Designing a minibinder against a DUF721 domain-containing protein

Target, a DUF721 domain-containing protein from Bacteria candidate phyla: MKHFSELISKFLQKQGLNKEAYASLILEKTRIILSDHFGDEVFQFCTVKKYQNKKVFISTTSSSWKQTLHSHSSSFLLLIQSEFPKEKIKEIIVH

Starting binder, 85 residues: SPKQKKMVDIIDDLIEMLEILAGKLPKSKKKSLRKIKKQKKKLRKLKKAVKAGKDPKIAYKMAMKLLTKSILLMMDIWKEIQAMN

Co-folded model of the target and the binder:
């Protein structure tokens, strides 16, 4: 049941944008997941920094937000993975 | 330039894919159809700026942002279509 997601993948491959476009998509989806769960206030303390080596990096200056993000990281990871199954995203790193 | 032509091709493909999805939605899905219409308008505006050759670094940043937003919108609309079946 991935017909349309394969269409997107083929489009990105045709245009030579696979790596850059997927990183951008993953980061933006992560931001949406955070906003949906915590509200936009989360971005006053947390930044979705980068996607590198199959890992999403979130930074925060708040120890309470670090603990909160860490406790939710597995469920957020599953949501991201369900959107990008071929990307084989490994983990969310909170630091 | 080859980079501008490629960006225009990307934008045209995104608009076409959005139009295909709009055609699969019943007219009662007004909120989703409006989101598609707004995204196509943004893509057409960017296409004009790319063809005019204005500030290529800003145009590239906007193109990647709109590409990202367009694909995420299409994925959401596709899930909505599948849920109706």
């Amino acid at each position: 049941m991935k017909h349309f997601s394969e269409l997107i993948s083929k489009f990105l491959q045709k245009q030579g944008l696979n790596k850059e476009a997927y990183a951008s998509l993953i980061l933006e989806k992560t931001r949406i997941i955070l906003s949906d769960h915590f509200g936009d206030e989360v971005f006053q303390f947390c930044t979705v920094k980068k996607y590198q080596n199959k890992k999403v990096f979130i930074s925060t200056t708040s120890s309470s937000w670090k603990q909160t993000l860490h406790s939710h990281s597995s469920s957020f990871l599953l949501l991201i993975q369900s959107e990008f199954p071929k990307e084989k995203i490994k983990e969310i790193i909170v630091h | 330039s080859p980079k501008q032509k490629k960006m225009v091709d990307i934008i045209d493909d995104l608009i076409e894919m959005l139009e295909i999805l709009a055609g699969k939605l019943p007219k009662s899905k007004k909120k989703s159809l409006r989101k598609i219409k707004k995204q196509k308008k943004k893509l057409r505006k960017l296409k004009k700026a790319v063809k005019a050759g204005k500030d290529p670094k800003i145009a590239y940043k906007m193109a990647m942002k709109l590409l990202t937003k367009s694909i995420l919108l299409m994925m959401d609309i596709w899930k909505e279509i599948q849920a109706m079946n």

The site is mostly helical. The target's F4, L7, I8, F11, L12, L17 and L25 offer a hydrophobic surface, bordered by its polar and charged K14, Q15, E20, S24, E28, K29 and E83. The binder meets it with two helices: helix 1 contributes residues from K6 to L21, and helix 3 from Y60 to K79. Every structure and every statement about binding here comes from computational prediction, not from measurement. Each candidate carries mutations in the binder and is compared with the incumbent, the best design up to that point.

1. What happens when Y60K and M75N are made together in helix 3? Predicted affinity decreases, and the starting design remains the incumbent. There, the binder's Y60 hydrogen-bonds to target E20, and its M75 rests against target E83. The candidate has no reliable modelled placement, so its new contacts are unknown. Lysine gives up an aromatic ring and asparagine a long nonpolar chain; either loss could matter, and the pair cannot tell us which.

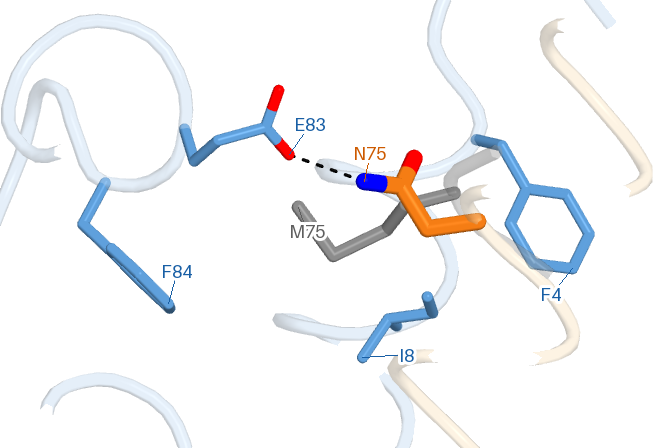
M75N near target F4, I8, E83 and F84, with the old side chain in gray, the new one in orange and target residues in blue. Only one of the repeated predictions is pictured each time, with dashes for its possible hydrogen bonds; the discussion ignores those that don't recur across predictions.

2. How does D9E, in helix 1, compare? Predicted affinity is essentially unchanged, and the incumbent stays. The binder's aspartate only grazes target Q15, and glutamate does the same. Keeping the charge while adding one methylene seems to matter little at the rim of the interface.

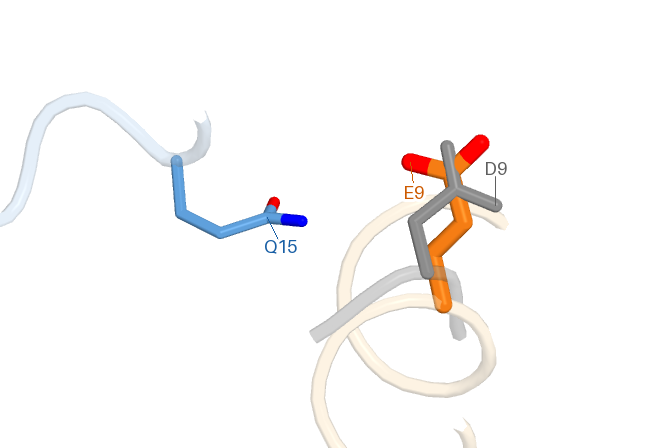
D9E beside target Q15.

3. What does M74I do in helix 3? It is inferior by the score and is not kept. The binder's M74 lies against target F4, whereas the isoleucine candidate cannot be positioned with confidence. Both residues are hydrophobic, so shape is the likelier issue: methionine is slender and flexible, while isoleucine is shorter and branches next to the backbone.

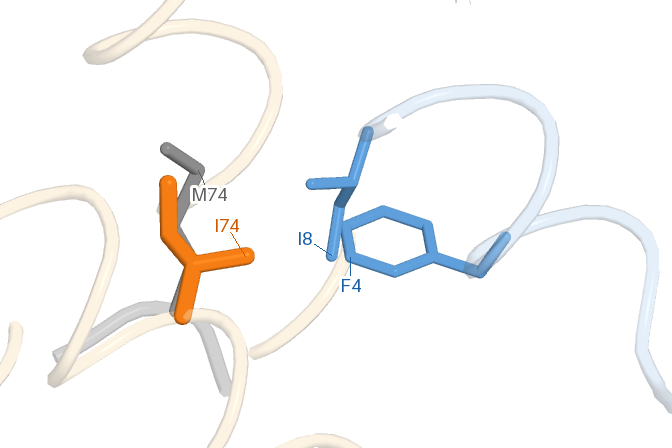
M74I with target F4 and I8.

4. And L72F, on the same helix? Predicted affinity decreases, leaving the incumbent in place. The binder's L72 sits against target L25 and E28. With phenylalanine, the prediction settles on no dependable arrangement. A broad, rigid ring may simply not fit the space that leucine occupies, even though it is just as nonpolar.

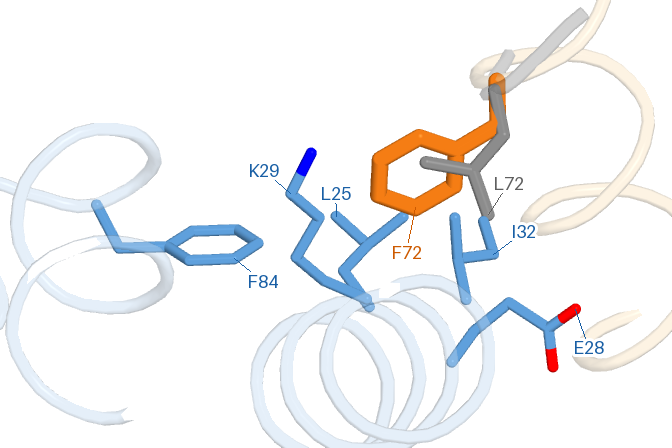
L72F among target L25, E28, K29, I32 and F84.

5. How do I10V in helix 1 and L67Y in helix 3 fare as a pair? The candidate is inferior by the score, and both mutations are dropped. In the incumbent, I10 contacts target Q15 and L17, and L67 contacts target F11. The candidate's binding mode is uncertain. Valine may leave a gap, or tyrosine may force a ring and hydroxyl into a hydrophobic space, but the two effects cannot be separated.

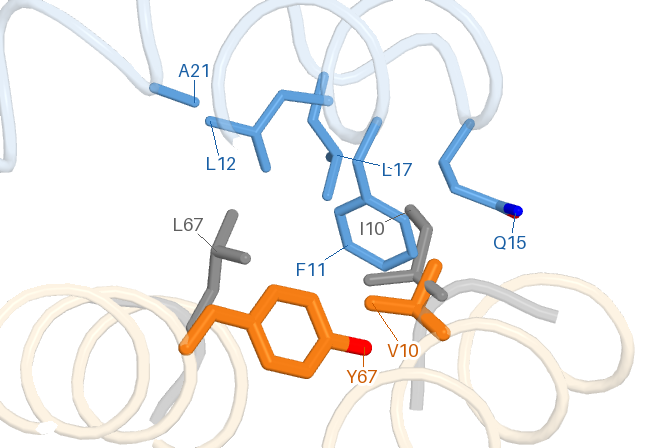
I10V and L67Y with target F11, L12, Q15, L17 and A21.

6. What follows from K69M in helix 3? The score is about level, so lysine stays. The binder's K69 forms a salt bridge with target E28, and methionine replaces it with a packing contact to the same residue. This suggests that the charge pair is dispensable, perhaps because water competes for it or because the new packing compensates.

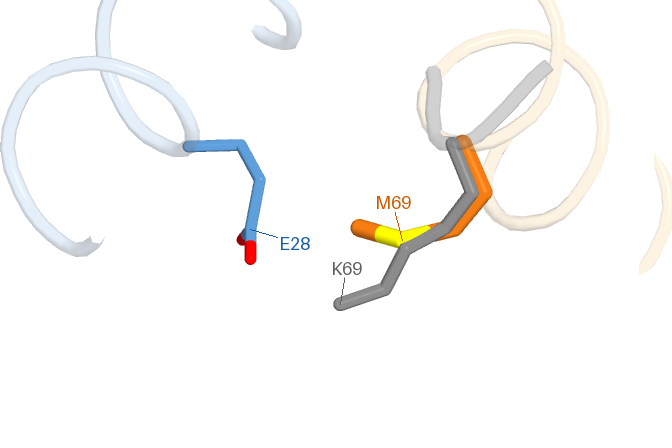
K69M next to target E28.

7. What comes of I71Y and W78Y, both in helix 3? Predicted affinity decreases, and neither is carried forward. The incumbent's I71 nestles among target I8, L12 and L25, while its W78 leans on target F4. No trustworthy complex emerges for the candidate. Tyrosine is bulkier and more polar than isoleucine, which plausibly suits that aliphatic cluster poorly, but it also offers less surface than tryptophan, so either mutation could be responsible.

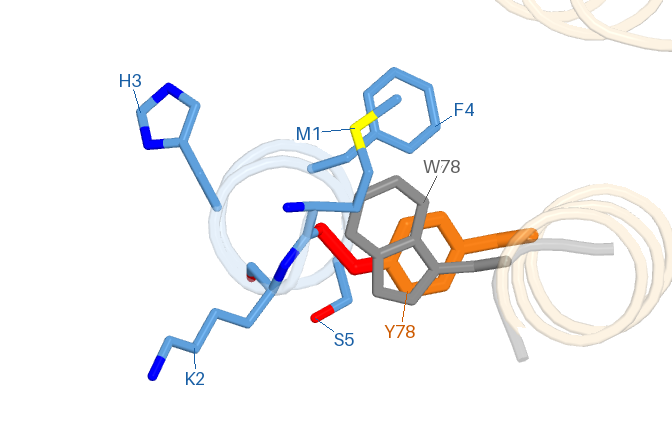
W78Y near target M1, K2, H3, F4 and S5.

8. Where do E19D and K24M, in helix 1, leave the design? Predicted affinity increases, and this candidate becomes the incumbent. Binder position 19 makes no consistent target contact before or after. K24 has none either, but M24 brushes target F4. Elsewhere, the binder's I20 now meets target F4 and its M74 reaches target I8, while its I71 loses touch with I8. The gain may reflect a better fit around that hydrophobic end of the site, though the mutated residues' own contacts explain little and neither mutation is tested alone.

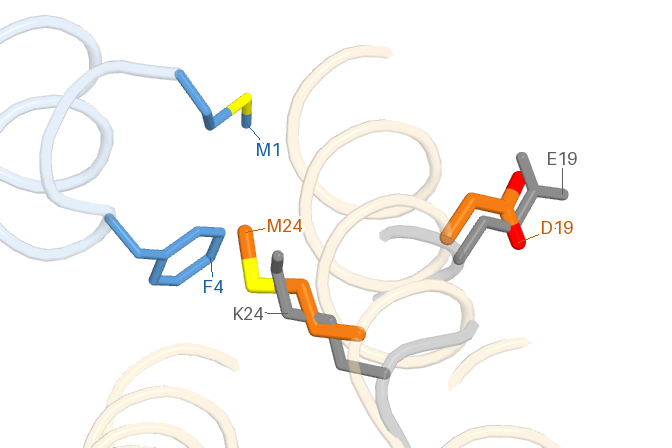
K24M and E19D, with target M1 and F4.

9. How does the new incumbent respond to M74Y? Predicted affinity decreases sharply, and methionine is retained. The binder's M74 now contacts both F4 and I8 of the target, and with tyrosine there is no credible docking to inspect. Taken with M74I, this suggests a space that suits a flexible, unbranched chain better than a branched one or a ring.

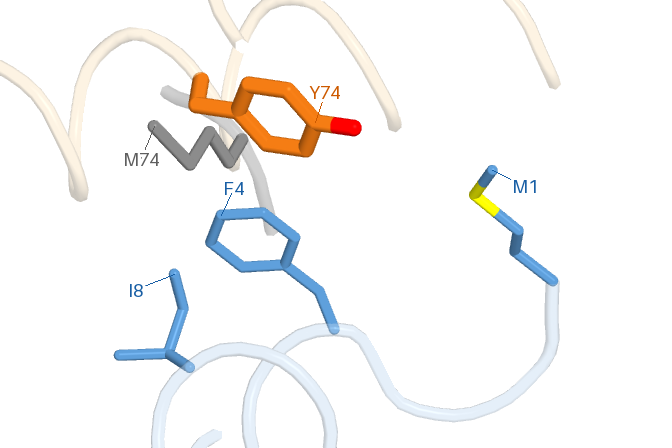
M74Y with target M1, F4 and I8.

10. What about L14N in helix 1 combined with L72R in helix 3? This candidate is far inferior by the score and is set aside. The incumbent's L14 touches target F11, and its L72 touches target L25 and E28. The candidate's position on the target is unresolved. Arginine could in principle pair with E28, but both mutations put polar groups where leucines cover hydrophobic target residues. The cost of shedding their water is a plausible cause, though it cannot be assigned to either one.

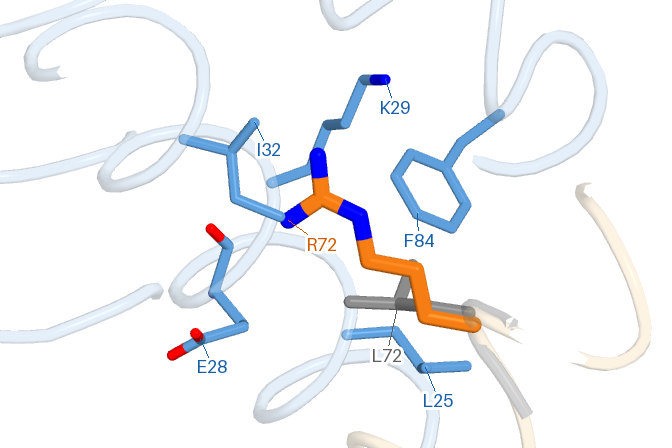
L72R, laid onto the earlier design's pose, with target L25, E28, K29, I32 and F84.

11. What is the effect of Y60W alone? Predicted affinity holds about steady, and the incumbent is unchanged. The binder's tyrosine hydrogen-bonds to target E20, whereas tryptophan lies against target L17 instead. A polar contact appears to be traded for a hydrophobic one of similar worth, so that hydrogen bond does not look essential.

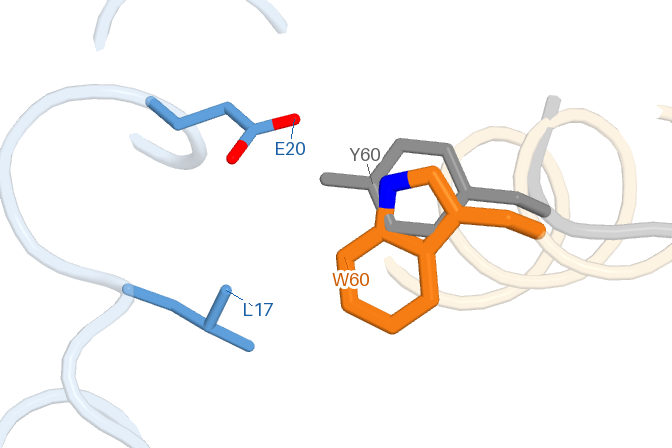
Y60W with target L17 and E20.

12. How does the helix 3 pair M64N and M74W perform? There is a large decrease in predicted affinity, and the pair is discarded. In the incumbent, M64 rests on target E20, and M74 on target F4 and I8. The model finds no convincing way to seat the candidate. Tryptophan would continue the pattern of poorly tolerated replacements at binder position 74, but the short, polar asparagine at 64 may contribute too.

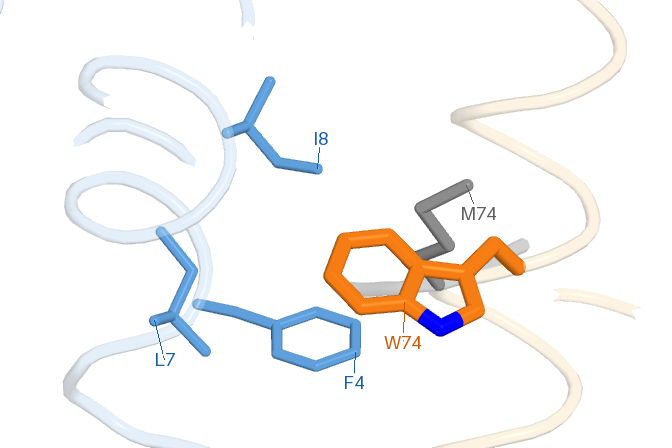
M74W with target F4, L7 and I8.

13. What results from D13F in helix 1 with M64H in helix 3? By the score it is much inferior, so the incumbent stands. The binder's D13 lies against target F11, forms a salt bridge with target K14 and hydrogen-bonds to target Q15; its M64 contacts target E20. What replaces these contacts is unknown, since the candidate's placement is unreliable. Phenylalanine may crowd position 13, or histidine may be too polar for position 64.

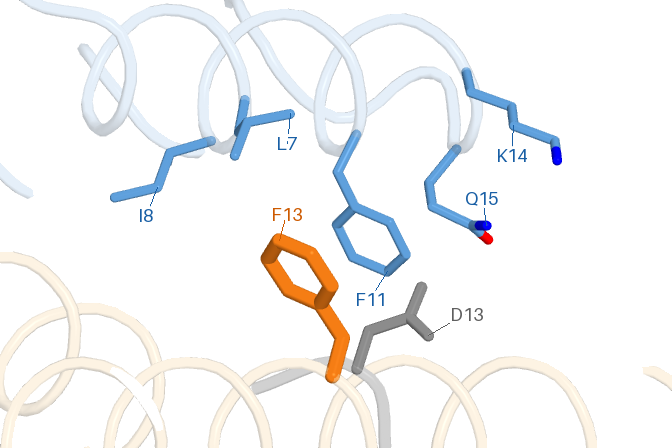
D13F among target L7, I8, F11, K14 and Q15.

14. How do L72M and M75R, both in helix 3, work out? They leave predicted affinity roughly where it is and are not adopted. The binder's M72 keeps leucine's contacts with target L25 and E28. Where M75 simply lies against target E83, R75 makes a salt bridge with it, hydrogen-bonds to its backbone and reaches target F84. Meanwhile, the binder's T68 loses its contact with target E28. The added polar bonds bring no net gain, possibly because desolvation or the other changes offset them.

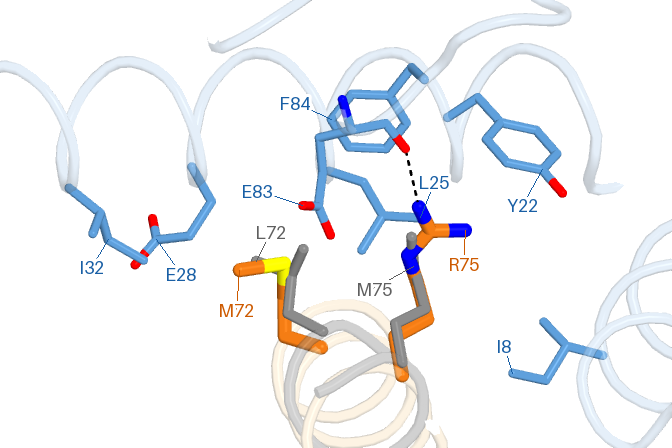
L72M and M75R with target I8, Y22, L25, E28, I32, E83 and F84.

15. What does D13G do in helix 1? It is superior by the score and becomes the incumbent. Glycine gives up aspartate's salt bridge to target K14 and hydrogen bond to target Q15, and only skims target F11. On helix 3, the binder's L67 shifts from target F11 to L12, and its I71 regains target I8. Although glycine usually destabilizes a helix, removing this side chain may let the binder settle more snugly on the hydrophobic surface. Crowding here would also fit the result for the pair containing D13F.

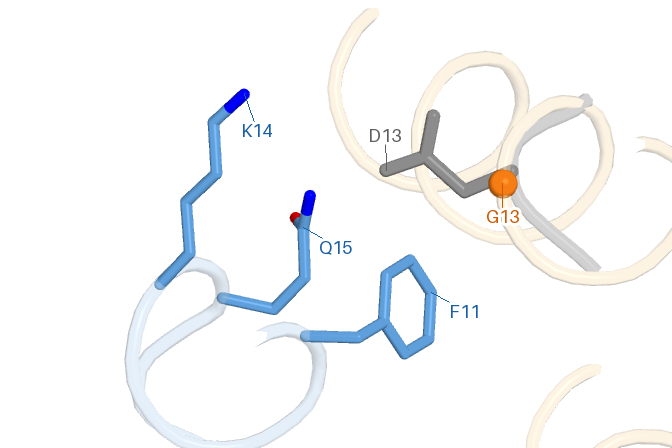
D13G with target F11, K14 and Q15.

16. What happens with Y60W and M64F together in helix 3? Predicted affinity increases greatly, and both mutations are kept. In the incumbent, Y60 is by now only lightly in touch with target L17 and E20, and M64 lies against target L17. Afterward, W60 covers target L17 and F64 spreads across target E20, A21 and S24, while the binder's I10 loses its contact with L17. The small alanine and serine plausibly leave room for a flat nonpolar ring. Y60W alone makes little difference in an earlier incumbent, which hints at M64F or cooperation between the rings, but M64F is never tested by itself.

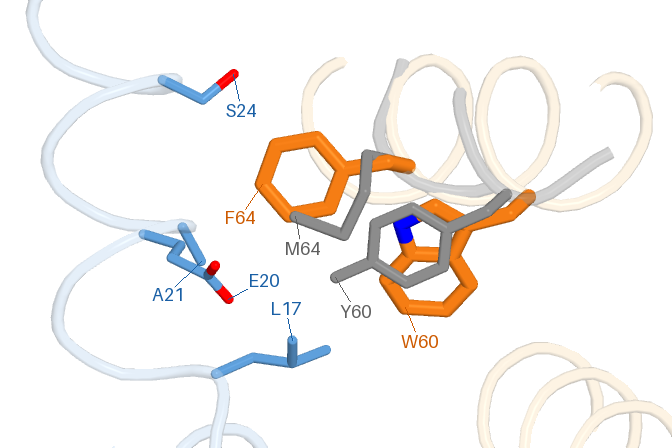
M64F and Y60W with target L17, E20, A21 and S24.

The best design carries D13G, E19D, K24M, Y60W and M64F. It is far superior to the start by the score, and its interface is predicted with confidence.

Final binder: SPKQKKMVDIIDGLIEMLDILAGMLPKSKKKSLRKIKKQKKKLRKLKKAVKAGKDPKIAWKMAFKLLTKSILLMMDIWKEIQAMN

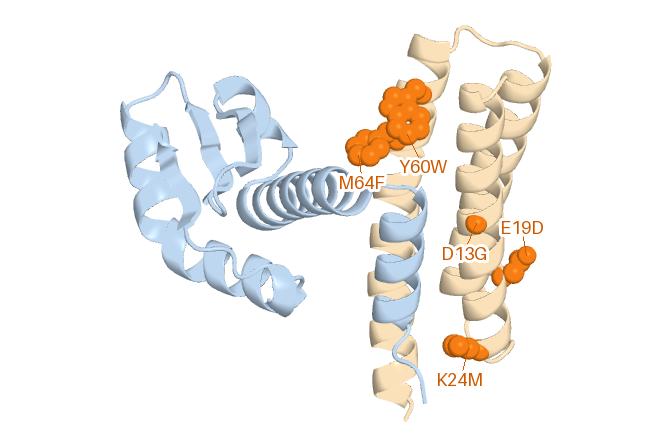
The whole final complex, with the target in pale blue, the binder in pale orange and side chains that differ from the start as orange spheres.

What, then, does this target want from a binder? The predictions favor broad hydrophobic coverage from both helices. Binder I10, L14, M17, I20 and L21 cover the target's stretch from F4 to Q15, while binder L67, I71 and L72 supply aliphatic chains for target I8, L12 and L25. Binder M74 and W78 meet target F4, with methionine favored over every alternative tried at 74. The aromatic pair W60 and F64 suits the target surface from L17 to S24, and glycine is preferred to aspartate at binder position 13.

Polar contacts appear more negotiable. Binder K6, T68 and K79 keep their bonds to target Q15, S24 and E83, though none is tested by mutation. Removing the salt bridge at binder position 69 has no clear predicted cost, and the candidate that adds one at 75 has no clear gain. The predictions argue against branching or rings at binder position 74 and phenylalanine at 72. Less certainly, because the evidence comes from paired mutations, they discourage bulk at 13, tyrosine at 67 or 71, and polar side chains at 14, 64 or 72.